The antibody Fv covered a patch of strands and adjoining loops on an LtfC/p132/Gp6 beta-sandwich domain-containing protein. Its heavy chain lay mainly across the strands, and its light chain mainly against the loops. All structures and effects on binding were computed, not measured. Numbering is sequential along each chain.

Target: MSVYVSNLIINTGATFSQSFDLLESDSTSPLNLGGFSVAAQFRKHAGSSSKTDFTTAITDAVNGKISISLTSTQTAAISKPGRYVYDVVIDNGSSVKTRVIEGSVLVREGVTR

Starting design: VH: QVQLVQSGAEVKKPGSSVKVSCKASGGSISDGAVSWVRQAPGQGLEWMGWILPVFRYTNYAQKFQGRVIITADESSNTAYMELNSLKSEDTAVYYCAKPDDPDGSGGNYYNPYYFEIWGQGTMVTVSS VL: DIVLTQTPLSLPVSLGDQASISCRSSQSLLLSSGNTYFHWYLQKPGQSPKLLIYKVSNRASGVPDRFSGSGSGTDFTLKISRVEAEDLGVYFCSQTDSNMRPTFGAGTKLELK

Folding the sequences together gives this model.
């Protein structure tokens, strides 16, 4: 199991988008995501019942490309600025789930309204 | 449940263009890919392309590359398929379709592995 | 593109008969995830297609258990244990490849005698 650490900054009221290129364990070959799905969430801590789901997509399955995003409405709805944790999990379509990315989310309050 | 309602039938002349709309209700057009599939009278199903609305990423069937434009407008909750340079062979019913979660597992089904939700179809007739 | 070949193209039946429809692909449909995104759709006269069976053998919501799907690799089968009047229509097989590009079979018309 290979987990890449990436820390995110989300500014409330602004659109957030982040792309990732996933690699095989050899770290030079793209991870072929044909037939997979992707999910990503952030929470105050892993056990929290409150969550925010990223919108996720596989943008180029053969080359291991995924994207995660939140609309400006979704970022504006985040109730508290501060530090959160997140992960990105792929599913082979048969409930075999692999965490491929994890890290922190720093939510910063926007000034423009 | 998301429902897809398409624009009405159209009659077009060869060489013109058509733009078919697909409006979502009971959910957001942006919650998953929007695919377009057509069916000529008495014929089978033919995939034209799809859009990932949030990412504005499109994928078109080779046959339609250069003639088809698929777009989505979140503010009107509507996707569109525009087909240019119409020929009589383009006479067909045009469907929009979206993935859903057919196994009930939950989560965000964005990518078009399934066509669970279908619009009612739009007849486009191309005749001189 | 992956070609799907359905047999038969027309299947006359009496109500209560068992029916079987085959679909063969031009190449293996096993994806890198280990999934096979192979599906059956039913189109009744004057209606939009409806998802019947997804990922080879899973019935979509509301589909009666008289429908079953099976197969692997290149060869797939839809069976109806006892045909009812509501089952008449055109059955399409479909696949979705690694780049999420679908193709369809030509269809099998299930009709009375």
């Amino acid at each position: 199991m290979s987990v890449y650490v990436s820390n995110l900054i989300i500014n409330t009221g602004a659109t957030f988008s982040q792309s990732f290129d996933l690699l095989e364990s050899d770290s030079t070959s793209p991870l072929n995501l044909g037939g997979f799905s992707v999910a990503a969430q952030f929470r105050k801590h892993a056990g929290s019942s409150s969550k925010t789901d990223f919108t996720t997509a596989i943008t180029d399955a053969v080359n291991g490309k995924i994207s995660i995003s939140l609309t400006s409405t979704q970022t504006a709805a985040i109730s508290k600025p501060g530090r959160y944790v997140y992960d990105v999990v792929i599913d082979n379509g048969s409930s075999v789930k692999t965490r491929v990315i994890e890290g922190s989310v720093l939510v910063r309050e926007g000034v423009t309204r | 449940q998301v429902q897809l309602v398409q624009s009405g039938a159209e009659v077009k002349k060869p060489g013109s263009s058509v733009k078919v709309s697909c409006k979502a209700s009971g959910g957001s057009i942006s919650d998953g890919a929007v695919s377009w599939v057509r069916q000529a009278p008495g014929q089978g199903l033919e995939w034209m392309g799809w859009i990932l609305p949030v990412f504005r990423y499109t994928n078109y069937a080779q046959k339609f590359q250069g003639r088809v434009i698929i777009t989505a407008d979140e503010s009107s909750n509507t996707a569109y398929m525009e087909l240019n340079s119409l020929k009589s062979e383009d006479t067909a019913v045009y469907y929009c379709a979206k993935p859903d979660d057919p196994d009930g597992s939950g989560g965000n089904y964005y990518n078009p592995y399934y066509f669970e939700i279908w619009g009612q179809g739009t007849m486009v007739t191309v005749s001189s | 593109d992956i070609v799907l070949t359905q047999t038969p193209l027309s299947l006359p039946v009496s109500l209560g008969d068992q029916a079987s429809i085959s679909c063969r692909s031009s190449q293996s449909l096993l994806l890198s995830s280990g999934n096979t995104y192979f599906h059956w759709y039913l189109q009744k006269p004057g209606q939009s297609p409806k998802l019947l069976i997804y990922k080879v053998s899973n019935r979509a919501s509301g589909v009666p258990d008289r429908f079953s799907g099976s197969g692997s690799g290149t060869d797939f089968t839809l069976k109806i244990s006892r045909v009812e009047a509501e089952d008449l229509g055109v059955y399409f097989c479909s696949q979705t490849d690694s780049n999420m590009r679908p193709t369809f079979g030509a269809g099998t018309k299930l009709e009375l005698k």

In the first step, heavy-chain Y113D with light-chain Y37L was predicted to underperform the starting design, which remained the lead. Heavy-chain Y113 had packed on target G35 and F36 and hydrogen-bonded to their backbone, whereas aspartate only grazed F36. The leucine still touched target G35 but lacked tyrosine's hydrogen bond. Glycine leaves backbone exposed, and a short, charged side chain probably covered it poorly.

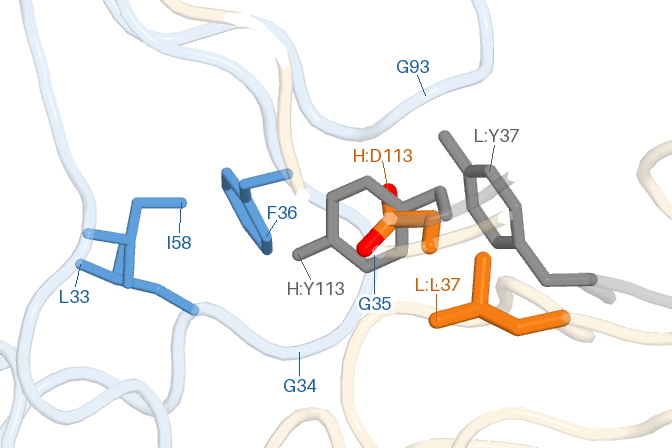
Heavy-chain Y113D and light-chain Y37L near target G35 and F36, with old side chains gray, new ones orange and target residues blue. Throughout, dashed lines are the polar contacts of just the one model drawn; only those that persist from model to model count as bonds in the text.

With light-chain L31G, predicted binding came out far weaker than for the current lead. The leucine had rested on target G34, and the variant had no reliable pose. Glycine may have both removed that cover and loosened the binder's loop.

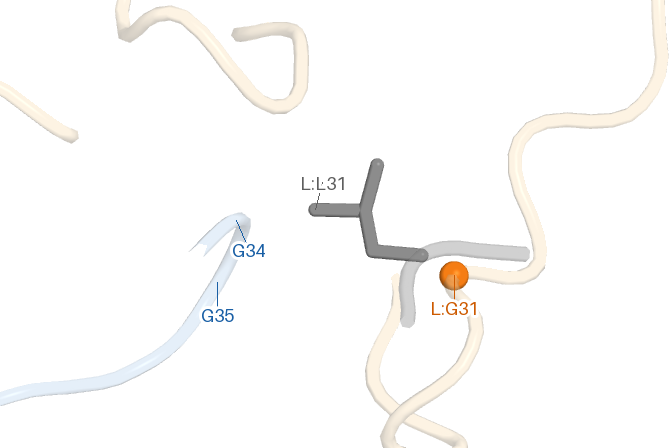
Light-chain L31G beside target G34 and G35.

Light-chain N35S/Y37L appeared to boost predicted binding and became the current lead. Serine kept asparagine's hydrogen bond to the target N92 backbone but lost its contacts with G93 and S94. Leucine only brushed target G35, and light-chain S33 also lost contacts. These losses did not explain the gain.

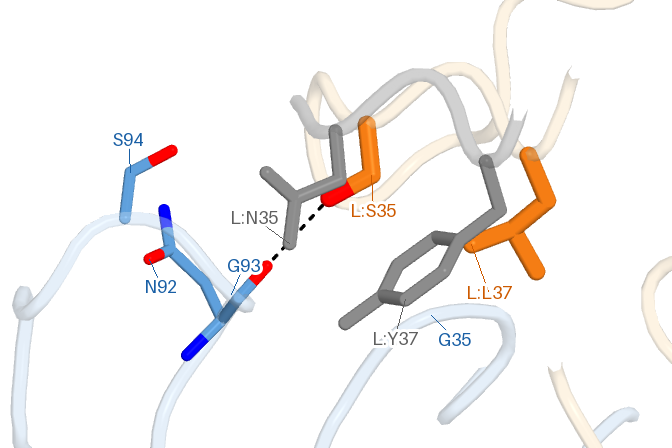
Light-chain N35S/Y37L near target G35, N92, G93 and S94.

The heavy-chain V54A/Y57Q/Y113W variant was predicted to outperform the current lead and replaced it. Alanine loosened valine's packing on target T55, while glutamine preserved tyrosine's packing and backbone hydrogen bond at T59. Tryptophan kept the bond to the target F36 backbone, gave up that to G35, and spread over G34, G35 and A61. Its broad ring plausibly suited the glycines, although no substitution was isolated.

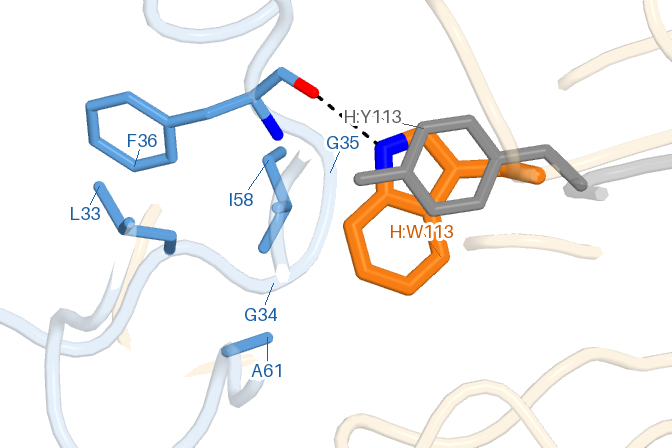
Heavy-chain Y113W near target G34, G35, F36 and A61.

With light-chain S98L, modelled binding came out far weaker than for the current lead. The serine had lain just within reach of target N32, G34, A61 and V62, and leucine left no dependable pose. The site may have needed a small, polar residue.

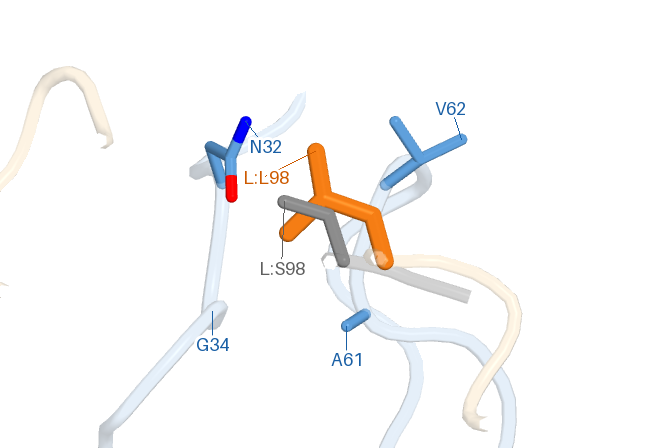
Light-chain S98L near target N32, G34, A61 and V62.

Heavy-chain L52S appeared to compromise predicted binding severely. The leucine had only skimmed target A57, I58 and T59, yet the serine variant could not be placed with confidence. Such light contact hardly explained the loss, so leucine may also have supported the neighboring binder loops.

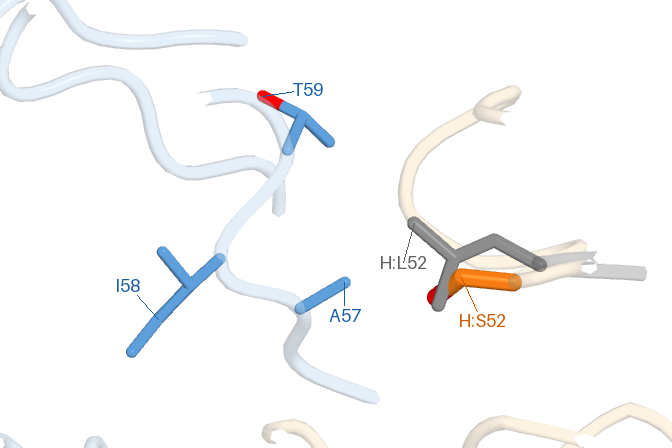
Heavy-chain L52S near target A57, I58 and T59, with the variant laid onto the earlier pose.

The light-chain S35N variant, which restored the original residue, was predicted to outperform the current lead and was carried forward. Serine had bonded only to the target N92 backbone. Asparagine also bonded to the G34 backbone and packed on G35, its longer amide apparently bridging the two loops. Nearby, light-chain S32 gained a hydrogen bond to target N32, and light-chain S33 packed on target G34.

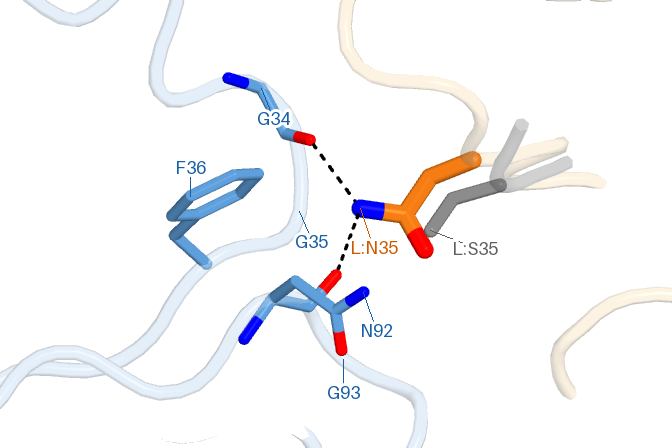
Light-chain S35N with target G34, G35 and N92.

With heavy-chain N111F and light-chain N35T, predicted binding came out far weaker than for the current lead, and no convincing pose emerged. Heavy-chain N111 had packed on target I58 and bonded to its backbone, a bond that a phenyl ring cannot make. Threonine was probably too short to bridge target G34 and N92. Either change could have been responsible.

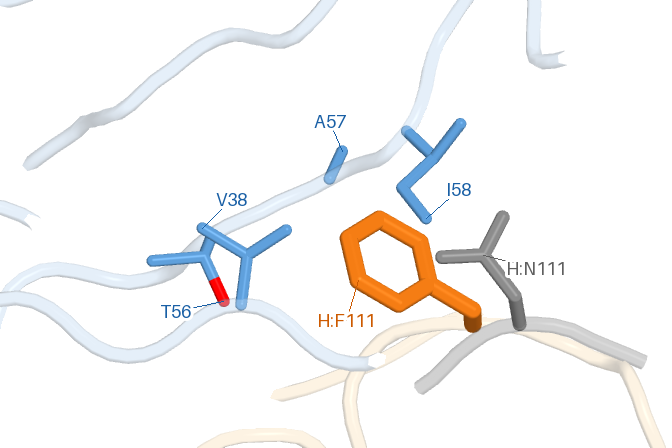
Heavy-chain N111F near target T56, A57 and I58.

Heavy-chain N111F with light-chain S33T/S98V appeared to compromise computed binding greatly. Phenylalanine packed on target I58 without the hydrogen bond. Threonine kept serine's packing on target F36 but lost N32 and the G34 backbone bond. Valine touched target V62, abandoning the bond that light-chain S98 made to target N32 in this lead. Heavy-chain N108 also lost its bonds to target T56 and the V38 backbone. Nonpolar contact seemed a poor exchange for these polar links.

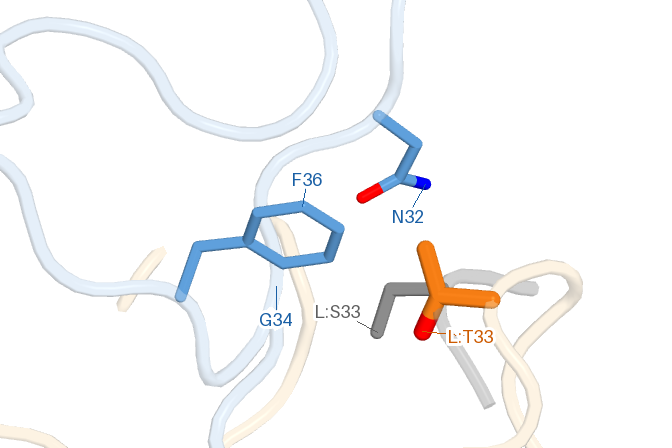
Light-chain S33T beside target N32, G34 and F36.

The variant combining heavy-chain W113S and light-chain S32L was predicted to fall far below the current lead. Serine made no stable contact in place of tryptophan's hold on target G34 to F36. Leucine lost the bond to target N32 and, in a different pose, met Y4, D21, L22 and L23. Removing the ring and a polar link together may have released the original site.

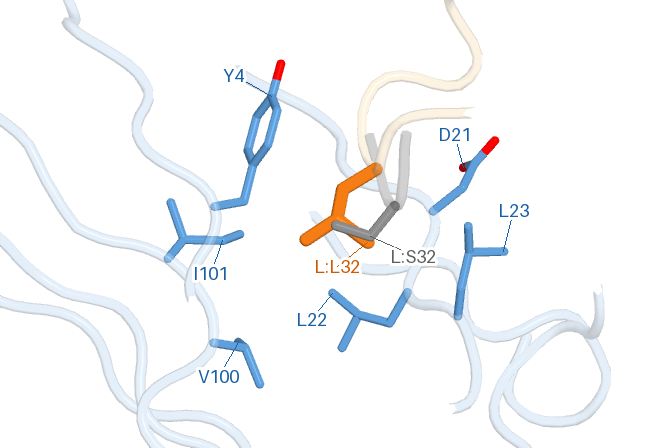
Light-chain S32L near target Y4, D21, L22 and L23, with the old binder laid onto the new pose.

With heavy-chain Q57Y and light-chain S32R, expected binding came out far weaker than for the current lead. Tyrosine matched glutamine's contacts with target T59. Arginine traded the hydrogen bond to target N32 for packing there, a main-chain bond to G34 and a salt bridge with E24. Heavy-chain N108 lost its bonds, suggesting that the new contacts came at the cost of fit elsewhere.

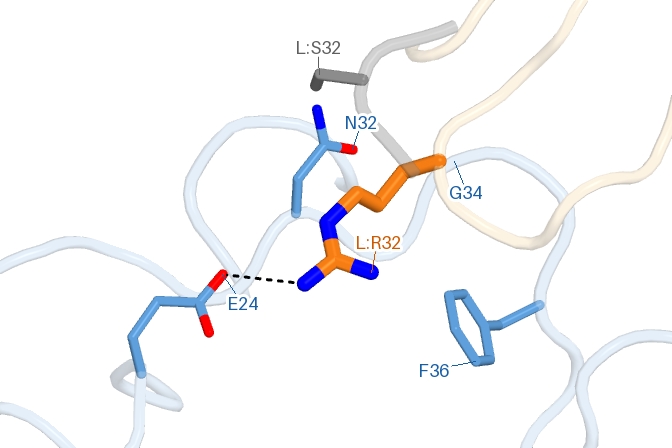
Light-chain S32R with target E24, N32 and G34.

Heavy-chain N111E appeared to compromise predicted binding. Glutamate retained asparagine's packing and backbone bond at target I58. The light chain gained contacts with target A61 and V62, while heavy-chain Y110 left target T55. The contacts gave no clear explanation, but partly burying a charge may have been costly.

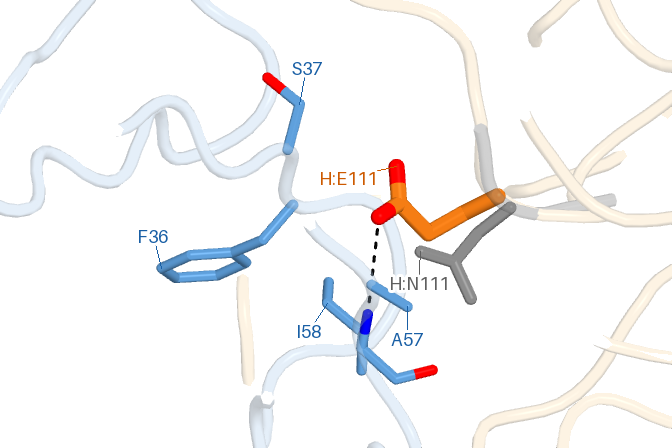
Heavy-chain N111E near target A57 and I58.

The light-chain S98F variant was predicted to underperform the current lead by a wide margin. Serine's bond to target N32 vanished and the pose shifted, leaving phenylalanine grazing target S2 and V5. Heavy-chain F55 lost its packing on target T55, and heavy-chain N108 lost its bonds. Like leucine, the ring seemed too bulky here.

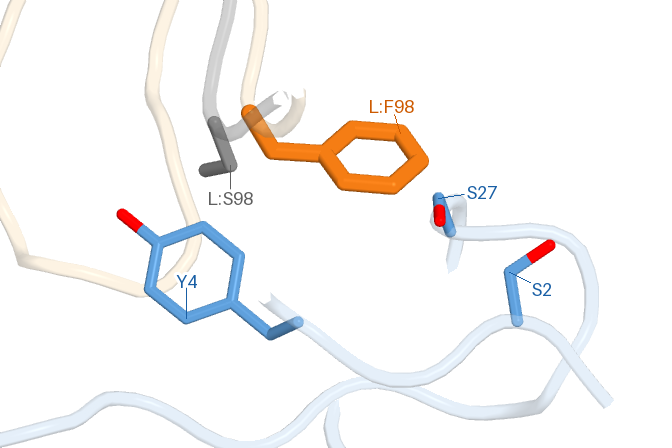
Light-chain S98F near target S2, Y4 and S27, with the old binder laid onto the new pose.

With heavy-chain N108V and light-chain S33R, modelled binding came out far weaker than for the current lead. Valine lost the bond to target V38 and held T56 only through its own backbone. Arginine formed a salt bridge with target E24 and packed on target L31 and F36, but gave up serine's contacts with N32 and G34. Reaching E24 again failed to offset the accompanying losses.

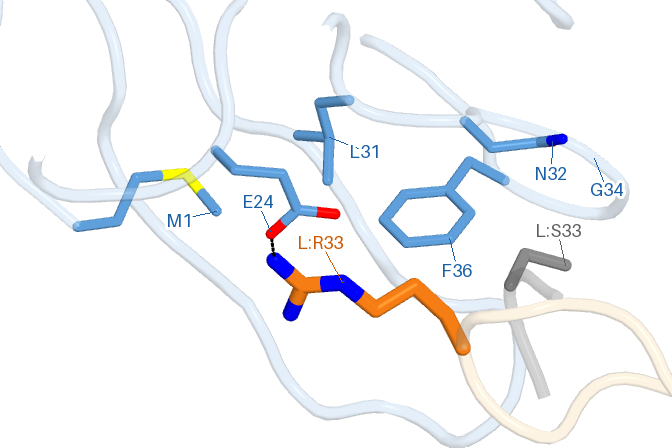
Light-chain S33R with target E24, L31, G34 and F36.

Light-chain S98N/M100N appeared to compromise predicted binding sharply. The asparagine at 98 touched target V62 instead of bonding to N32, and that at 100 scarcely reached I58, where methionine had packed. Heavy-chain N108 and N111 also lost their hydrogen bonds. Polarity alone was apparently insufficient at light-chain 98, and an amide probably suited target I58 less well than methionine did.

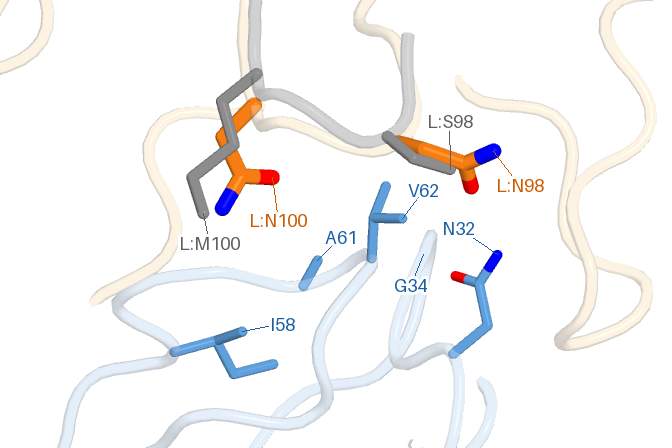
Light-chain S98N/M100N near target N32, I58 and V62.

The best design was the lead from the seventh step, carrying heavy-chain V54A/Y57Q/Y113W and light-chain Y37L. Its interface was modelled with confidence, and its predicted binding was far stronger than that of the starting design.

Best design: VH: QVQLVQSGAEVKKPGSSVKVSCKASGGSISDGAVSWVRQAPGQGLEWMGWILPAFRQTNYAQKFQGRVIITADESSNTAYMELNSLKSEDTAVYYCAKPDDPDGSGGNYYNPWYFEIWGQGTMVTVSS VL: DIVLTQTPLSLPVSLGDQASISCRSSQSLLLSSGNTLFHWYLQKPGQSPKLLIYKVSNRASGVPDRFSGSGSGTDFTLKISRVEAEDLGVYFCSQTDSNMRPTFGAGTKLELK

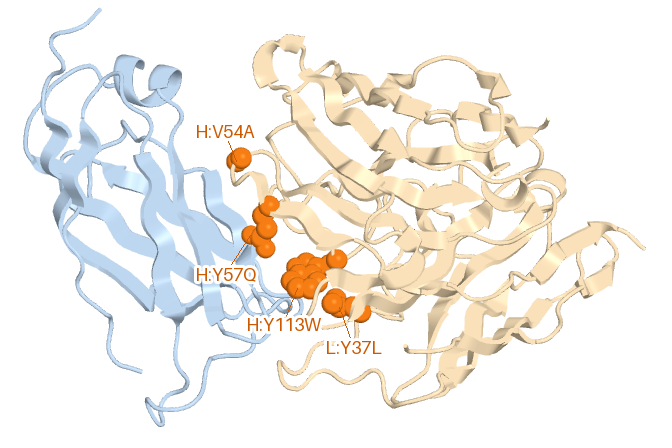
The whole final complex, with the target pale blue, the binder pale orange and side chains that differ from the start as orange spheres.

Overall, the predictions favored covering the target's exposed backbone and meeting it with neutral hydrogen-bonding groups. Over target G34 to F36, they favored a large aromatic at heavy-chain 113, leucine at light-chain 31 and asparagine at light-chain 35, which also reached target N92. Small serines at light-chain 32, 33 and 98 served target N32 and G34. On the strands, they favored asparagines at heavy-chain 108 and 111 for target V38, T56 and I58, and nonpolar side chains at heavy-chain 52 and light-chain 100. The rings of heavy-chain F55 and Y110 covered target T55 and A57, though neither was varied.

The predictions disfavored shrinking light-chain L31 or heavy-chain L52, enlarging light-chain S98, and placing a charge at heavy-chain 111. On less certain evidence from combined substitutions, they also argued against small residues at heavy-chain 113, nonpolar replacements for heavy-chain N108 and N111, and arginines reaching for target E24.